The starting design is an antibody Fv, with heavy (HC) and light (LC) variable domains, modelled against a C2 domain-containing protein from Salmoninae.

Target: MGEIKVALKKEVKQEGDQLILEVLQCRNITYKFKSPDHLPDLYVKLYVVNVATQKRIIKKKTRVCRHDREPSFNETFRFSLNPTGHSLQLFLVSNGGKFMKKTLIGEAYIWLDKVDMRKRVVSWHKLLVSSTHNQS

Starting design: VH: EVQLQESGPGLAKPSQTLSLTCSVTGSSITIGSWNWIRKFPGNKLEYMGYINYSGITAYNPSLKSQISITRDTSKNHYYLQLNSVTTEDTATYYCARSVSTFSGMDVWGTGTTVTVSS VL: DIVLTQSPASLPVSLGQRATISCRASKSVLDDDFDFLHWYQQKPGQPPKPLIYLASQLESGVPARFSGSGSGTDFTLNIHPVEEEDAATYYCQHDRTPDMTFGGGTKLEIK

Modelled complex:
């Protein structure tokens, strides 16, 4: 049910292509947190995945957006790679606080071959959830 | 509700190709990852391989020369083909969904037993 | 290939006691913040049922008497108190890499 907003752009340079990813915000997060009196601390963990091998070749994470069920991250990541043949795997993670377990809220996949990135493109992507996880 | 159901021949002879179908309802197979697993007599589970949202497959290295996983997105089915079977391939075969690589296999079919014998 | 070794293979236990099941990985299944290790329960005539994902997170509808712990290469499933309905075979499984594997299983029996 929830969604994540990103911006994507390919920059072509003499030394090679760059993928520019902006992780902007989330909306409509329906995950049922155990403590309804608390607003969650959320971040996005992301991987660049080679589609043919399904190997995760690069990983990054955003800053934590505290006490917000519809976080705005507005964080930019630059990768030195040709986007062709790659996908992005984005995990929305709830940080349970110091020494507390992190909870995976949902996941988005973006197959980069399906996106025209010649100019900056902004789009919402669904956050997929398991049917057996704690869902609302 | 997502449901998976295996179907297959029940019996196969050595050297034949085993063909199984997984019928999926309640979700599109163009989302997530779609797996085959088998359970041998003696209760050992073996992961066989998957076909993912983009149609890319990955196989257990021990089966790589025998296995093929394909799909028909218009029927919302995916398939297992196992070549040159032996009696060692006697097992209960399951199909299962993974929504993501972090969640394991959350929805399983009921299983179909295949016996390979002369 | 990451090999998962479960122990014990068979675990007789009395009602109300603690059952402890071990799963050891030949290589770490930890990727940054998460251990990509999962636990399943399988009863005769049924498919495996998800119990615990990411080493320690309970699946929906699983009783609180089940718990998972561990990180990296050493993992434990605990059941306390053991009830009649817990008689089953338990499997660990990893998806840290596309070459997913299962542990050999642990059969829990009520004495």
């Amino acid at each position: 049910m929830g969604e994540i907003k990103v911006a994507l752009k390919k920059e072509v340079k003499q030394e090679g292509d760059q993928l520019i990813l902006e992780v902007l915000q989330c909306r409509n997060i329906t995950y049922k947190f155990k403590s309804p009196d608390h607003l969650p601390d959320l971040y996005v963990k992301l991987y660049v995945v080679n589609v043919a091998t399904q190997k995760r070749i690069i990983k990054k994470k955003t800053r934590v957006c505290r006490h917000d069920r519809e976080p705005s991250f507005n964080e930019t990541f630059r990768f030195s790679l040709n986007p062709t043949g790659h996908s992005l795997q984005l995990f929305l993670v709830s940080n349970g606080g110091k020494f507390m377990k992190k909870t995976l809220i949902g996941e988005a996949y973006i197959w980069l071959d399906k996106v025209d990135m010649r100019k900056r493109v902004v789009s919402w992507h669904k956050l997929l959830v398991s049917s057996t996880h704690n869902q609302s | 509700e997502v449901q998976l159901q295996e179907s297959g021949p029940g019996l196969a002879k050595p050297s034949q190709t085993l063909s199984l179908t997984c019928s999926v309802t309640g979700s599109s197979i163009t989302i997530g990852s779609w797996n085959w697993i088998r359970k041998f007599p003696g209760n050992k589970l073996e992961y066989m391989g998957y076909i993912n949202y983009s149609g890319i497959t990955a196989y257990n290295p021990s089966l790589k020369s025998q296995i093929s996983i394909t799909r028909d997105t218009s029927k919302n089915h995916y398939y297992l083909q196992l070549n040159s079977v032996t009696t060692e391939d006697t097992a209960t075969y399951y199909c299962a969904r993974s929504v993501s690589t972090f969640s394991g296999m959350d929805v399983w079919g009921t299983g179909t037993t295949v016996t390979v014998s002369s | 290939d990451i090999v998962l070794t479960q122990s014990p293979a068979s675990l007789p236990v009395s009602l109300g006691q603690r059952a402890t099941i071990s799963c050891r990985a030949s290589k770490s299944v930890l990727d940054d913040d998460f251990d990509f290790l999962h636990w399943y329960q399988q009863k005769p005539g049924q498919p495996p049922k998800p119990l615990i994902y990411l080493a320690s997170q309970l699946e929906s509808g699983v009783p609180a008497r089940f718990s998972g712990s561990g990180s990296g290469t050493d993992f434990t499933l605990n059941i306390h108190p053991v009830e009649e309905e817990d008689a089953a075979t338990y499997y660990c499984q990893h998806d840290r890499t596309p070459d997913m594997t299962f542990g050999g299983g642990t059969k829990l029996e009520i004495k």

Numbering runs sequentially along each chain. HC CDR-H2 lies against target Q54, Y109 and W111, while CDR-H3 reaches target F91, L104 and the L128–S131 loop. Aspartates in LC CDR-L1 face a basic patch that includes target K45, R56 and K59.

All structures and effects on binding described here come from computation, not experiment. Each variant is compared with the parent, the best design so far.

## Variant 1

Problem: What does HC V99D do in CDR-H3?

Solution: It is predicted to be very damaging. HC V99 rests against target L128, V129 and S130, whereas the variant has no reliable pose. Burying a carboxylate against this largely nonpolar stretch probably costs too much lost hydration.

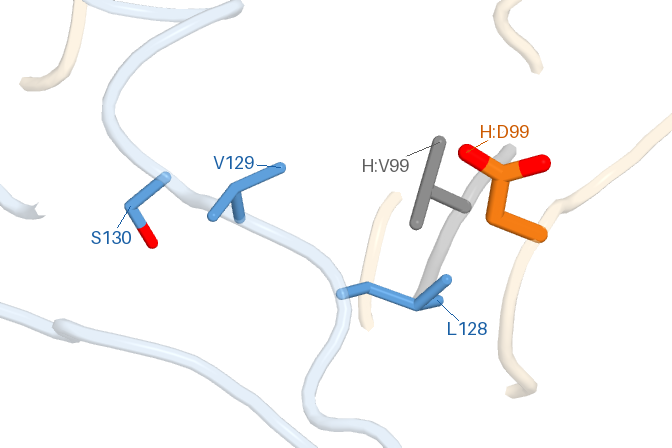
HC V99D beside target L128, V129 and S130, with the old side chain gray, the new one orange and target residues blue. Throughout, dashed lines are the polar contacts of just the one model drawn; some don't hold up in repeat predictions, and the text doesn't count them.

## Variant 2

Problem: How does HC R97I, at the base of CDR-H3, fare?

Solution: This substitution is expected to hurt badly. HC R97 only grazes target S131, yet with isoleucine the complex cannot be modelled confidently. So marginal a contact does not explain the loss; the arginine may instead support the loop's shape.

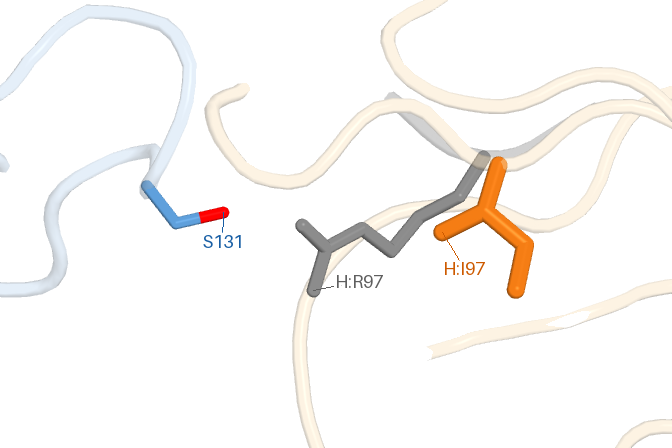
HC R97I near target S131.

## Variant 3

Problem: What follows from HC V99R + HC S100R in CDR-H3?

Solution: The pair is predicted to be highly damaging. HC R99 hydrogen-bonds to target S130 but gives up valine's packing on L128 and V129. HC R100 lies against target Y109, losing serine's hydrogen bond to E107. CDR-H2 also loses hydrogen bonds to target Q54 and S87. Long, charged side chains may fit poorly here, though neither substitution is tested alone.

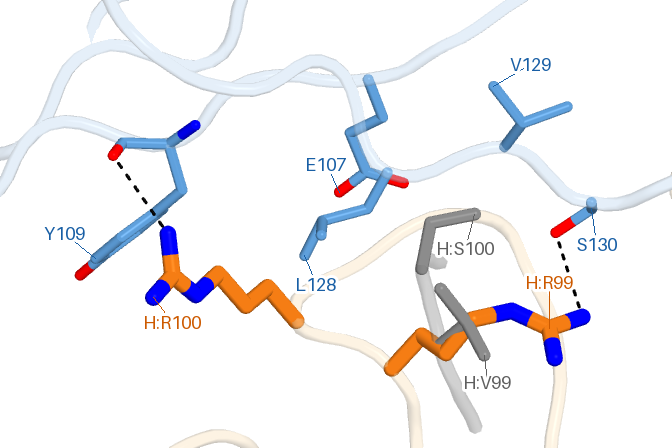
HC V99R + HC S100R with target E107, Y109, L128, V129 and S130.

## Variant 4

Problem: What is the effect of HC S54A + HC A58S in CDR-H2, together with LC F36Y in CDR-L1?

Solution: The combination is expected to help, and becomes the parent. LC F36 only brushes target R56, but tyrosine's hydroxyl hydrogen-bonds to it. HC A54 keeps serine's packing on target W111, a ring suited to a nonpolar neighbor. HC position 58 makes no steady contact either way.

The pose shifts: HC Y53 gains a hydrogen bond to target Y109, HC F102 settles against R56, and HC T101 loses its bond to R56. The tyrosine is a plausible contributor, but the credit cannot be divided.

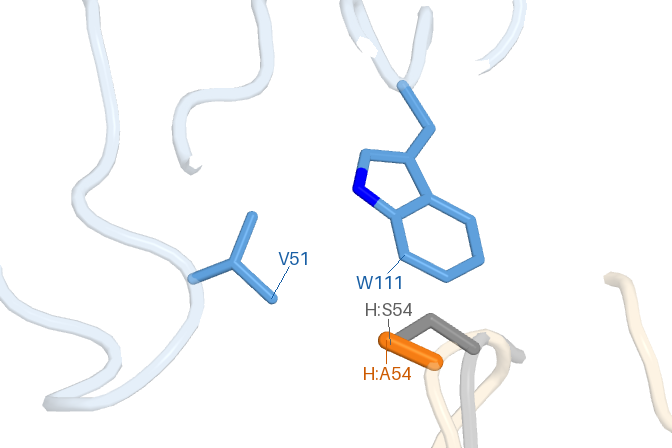
HC S54A with target V51 and W111.

## Variant 5

Problem: How do HC I31V + HC F102I + LC D35E, in CDR-H1, CDR-H3 and CDR-L1, compare with the parent?

Solution: Together they are expected to hurt. HC position 31 has no steady contact before or after. HC I102 trades phenylalanine's packing on target R56 for F91 and L104, reasonable partners for an aliphatic group. The longer LC E35 loses aspartate's salt bridge to target K101. No single cause can be assigned.

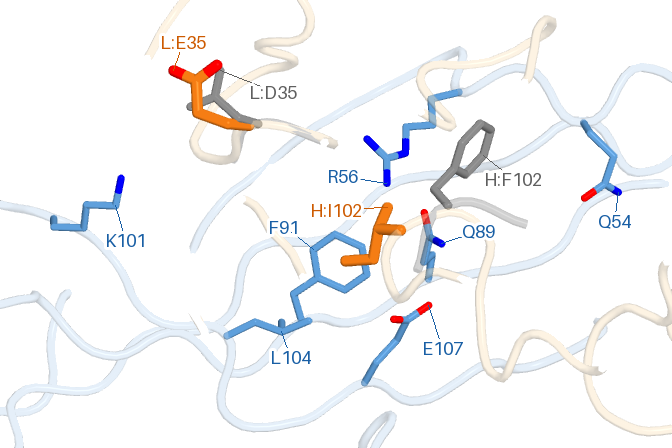
HC F102I and LC D35E with target residues including R56, F91, K101 and L104.

## Variant 6

Problem: What happens with LC D33N in CDR-L1 + LC Y53M in the framework?

Solution: The prediction is that they are damaging. Neutral LC N33 still lies against target K102, but loses aspartate's salt bridges to K45 and K102 and its hydrogen bond to Y43. LC M53 scarcely reaches target S130, where tyrosine packs. Either loss, or their sum, could be responsible.

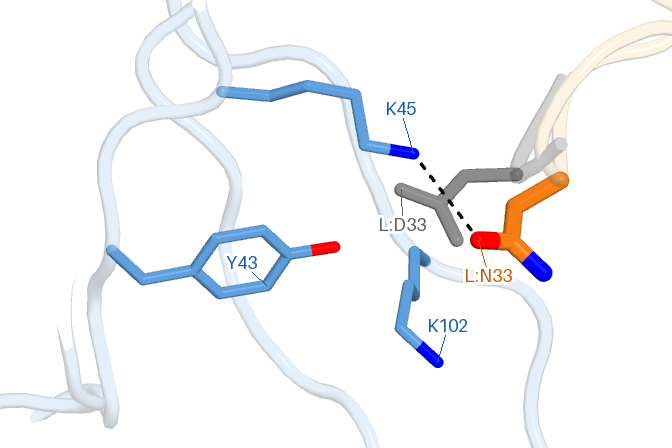
LC D33N with target Y43, K45 and K102.

## Variant 7

Problem: What does LC D32N do in CDR-L1?

Solution: It is expected to hurt severely. LC D32 forms salt bridges with target K45 and K59, and with asparagine no dependable pose emerges. Since the amide is about the same size, the missing negative charge is the likely cause.

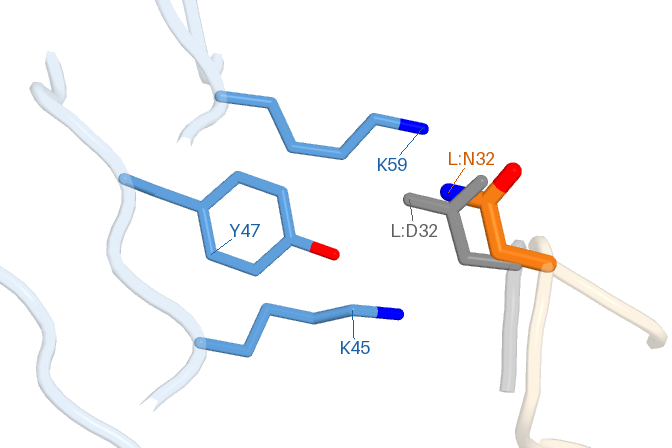
LC D32N with target K45, Y47 and K59.

## Variant 8

Problem: How do HC S103D in CDR-H3 + LC Q57D in CDR-L2 affect the complex?

Solution: They are predicted to be very damaging. In the parent, HC S103 lightly touches target E107 and S130, while LC Q57 packs against T103 and hydrogen-bonds to the L104 backbone. The variant docks differently, pairing HC D103 with target R63 and LC D57 with K60. Repulsion from target E107 or loss of the glutamine's contacts may disfavor the original pose, and the new salt bridges evidently do not compensate.

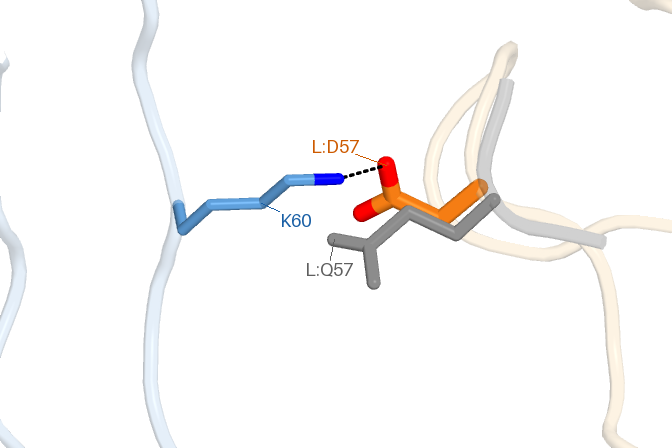
LC Q57D near target K60, with the old binder laid onto the new pose.

## Variant 9

Problem: What comes of HC A54S in CDR-H2 + HC F102S + HC S103D in CDR-H3?

Solution: Heavy damage is predicted, with no trustworthy pose. The variant restores serine beside target W111, removes the ring lying on R56, and again puts aspartate near E107. HC S103D appears in this variant and the previous one, which makes it suspect without isolating it.

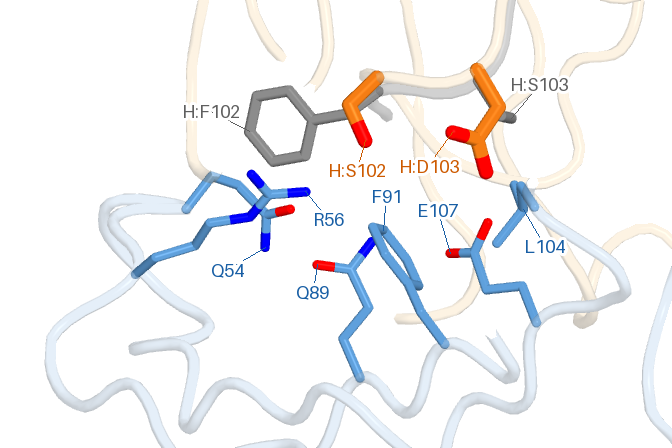
HC S103D and HC F102S laid onto the parent's pose, with target residues including R56, F91 and E107.

## Variant 10

Problem: Does LC D95T, in CDR-L3, make a difference?

Solution: It is predicted to be advantageous and is carried forward. Neither side chain holds a steady target contact, although LC Y53 gains packing on target V129. The contacts do not explain the benefit, which may arise indirectly within the antibody.

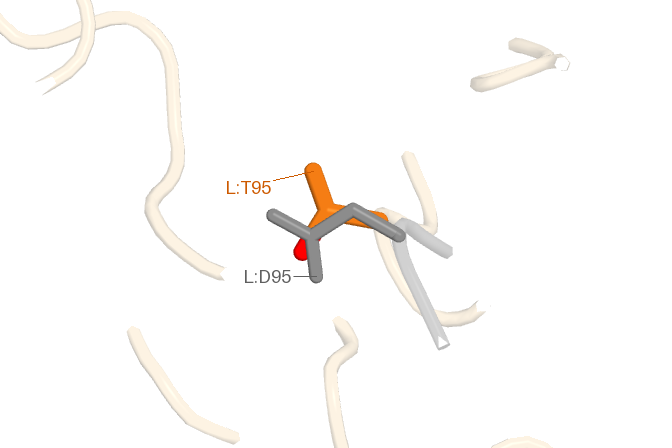
LC D95T, with no target residue close enough to be drawn.

## Variant 11

Problem: What is the result of LC D32E + LC D33E in CDR-L1?

Solution: The pair is predicted to be tolerated, and the parent stays. LC E32 retains salt bridges to target K45 and K59 but loses the hydrogen bond to Y47. LC E33 keeps the bridge to target K45, drops that to K102 and hydrogen-bonds to Y43. Flexible lysines can probably accommodate longer acids.

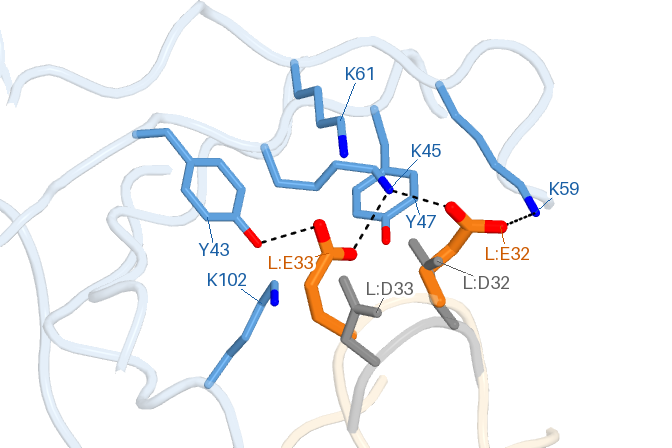
LC D32E + LC D33E with target residues including Y43, K45, K59 and K102.

## Variant 12

Problem: How does HC F102I fare alongside LC Y53D in the framework + LC S56A in CDR-L2?

Solution: Little change in binding is expected, so none is kept. HC F102 has no steady contact in this parent's model, while isoleucine meets target F91 and L104. LC D53 loses tyrosine's packing on target V129, and LC A56 sits closer against K101 than serine does. Gains and losses may cancel, but HC F102I is evidently acceptable in some settings.

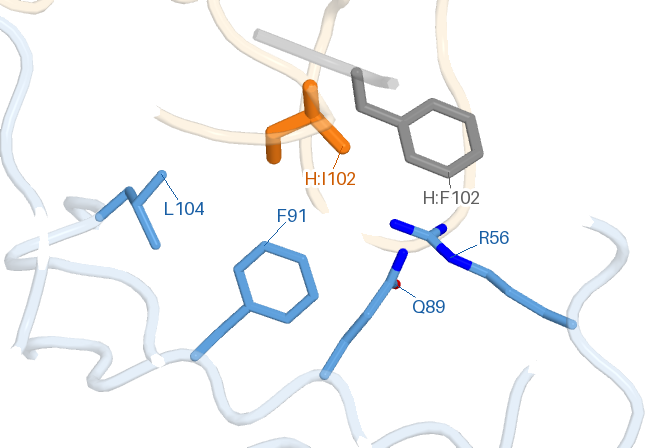
HC F102I with target R56, Q89, F91 and L104.

## Variant 13

Problem: What do HC I56V in CDR-H2 + HC V99F in CDR-H3 do?

Solution: They are expected to help, giving a new parent. HC V56 nestles against target V51 and A52, which isoleucine only skims. HC F99 covers target L128, V129 and S130, whereas valine here contacts E107 and L128. Alongside the charged variants, this suggests that HC position 99 favors hydrophobic surface, though either substitution could supply the gain.

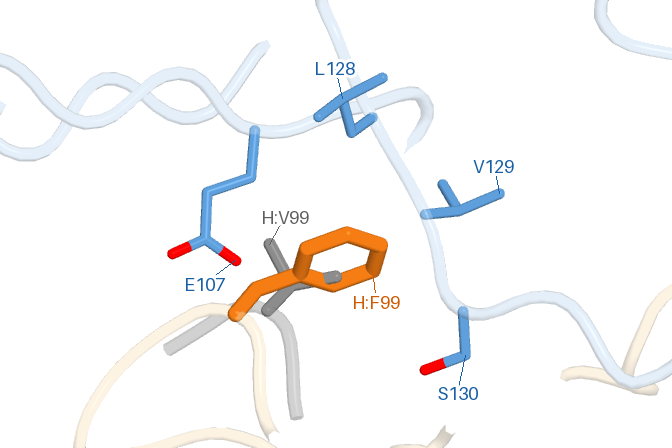
HC V99F with target E107, L128, V129 and S130.

## Variant 14

Problem: What does LC D33N do on its own?

Solution: It is predicted to be tolerated, with no gain to carry forward. Asparagine loses the hydrogen bond to target Y43 and salt bridge to K45 but stays against K102, while LC D32 gains packing on Y47. This charge seems dispensable here. Variant 6 may therefore have suffered from LC Y53M, although its parent differs.

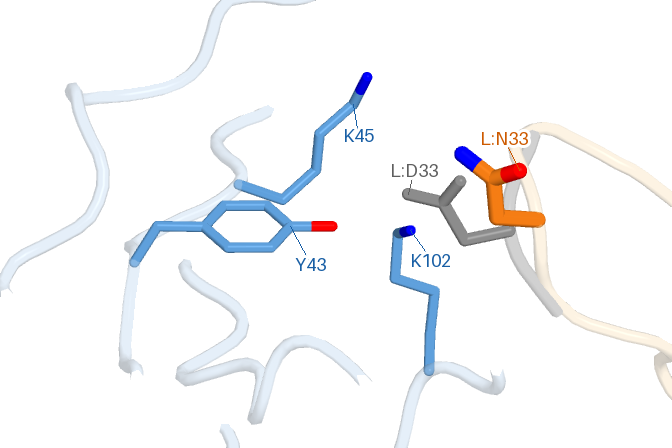
LC D33N with target Y43, K45 and K102.

## Variant 15

Problem: What is the effect of LC D35Q in CDR-L1?

Solution: Predicted binding is essentially unchanged, and the parent remains. Glutamine gives up the salt bridge to target K101, and the LC G70 backbone also loses its bond to that lysine. Meanwhile HC F102 gains contact with target V49. The bridge may be worth little, or its loss may be offset.

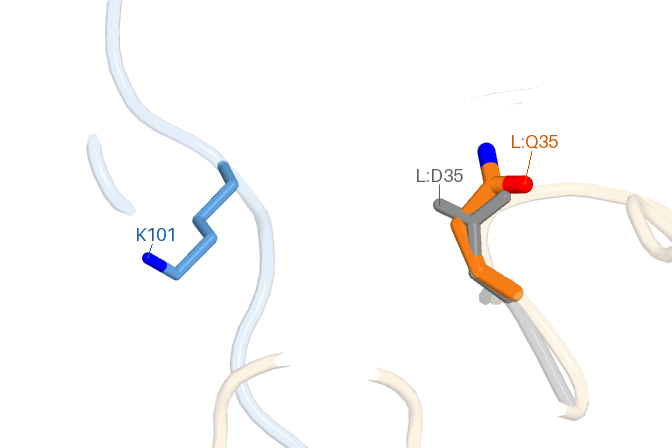
LC D35Q near target K101.

## What the predictions favor

The best design is variant 13, carrying HC S54A + I56V + A58S + V99F and LC F36Y + D95T. It is predicted to bind far better than the start, with a confidently modelled interface.

Final design: VH: EVQLQESGPGLAKPSQTLSLTCSVTGSSITIGSWNWIRKFPGNKLEYMGYINYAGVTSYNPSLKSQISITRDTSKNHYYLQLNSVTTEDTATYYCARSFSTFSGMDVWGTGTTVTVSS VL: DIVLTQSPASLPVSLGQRATISCRASKSVLDDDFDYLHWYQQKPGQPPKPLIYLASQLESGVPARFSGSGSGTDFTLNIHPVEEEDAATYYCQHTRTPDMTFGGGTKLEIK

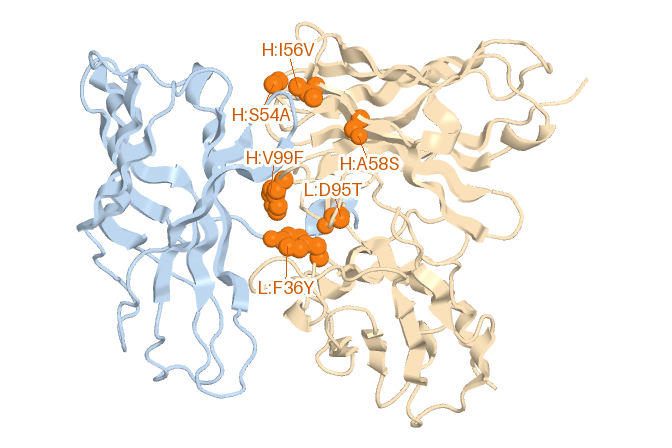
The final complex, target pale blue and binder pale orange, with side chains that differ from the start as orange spheres.

The predictions favor an acid at LC position 32, facing target K45 and K59; glutamate also serves. The charges at LC 33 and 35 are individually dispensable. Target R56 pairs with LC D31 and the hydroxyl of LC Y36, while LC F34 and Q57 cover the surface around target L104.

On the heavy chain, they favor a hydrophobic side chain at position 99 against target L128–S130, tyrosine at 53 against Y109, and small nonpolar residues at 54 and 56 against W111, V51 and A52. HC 102 accepts phenylalanine or, in some settings, isoleucine. Away from direct contact, HC R97 and LC T95 are worth keeping.

The main things to avoid are neutralizing LC 32 and placing charge at HC 99. Arginine at HC 100, serine at HC 102 and aspartate at HC 103 or LC 57 also look unfavorable, though they are tested only in combinations.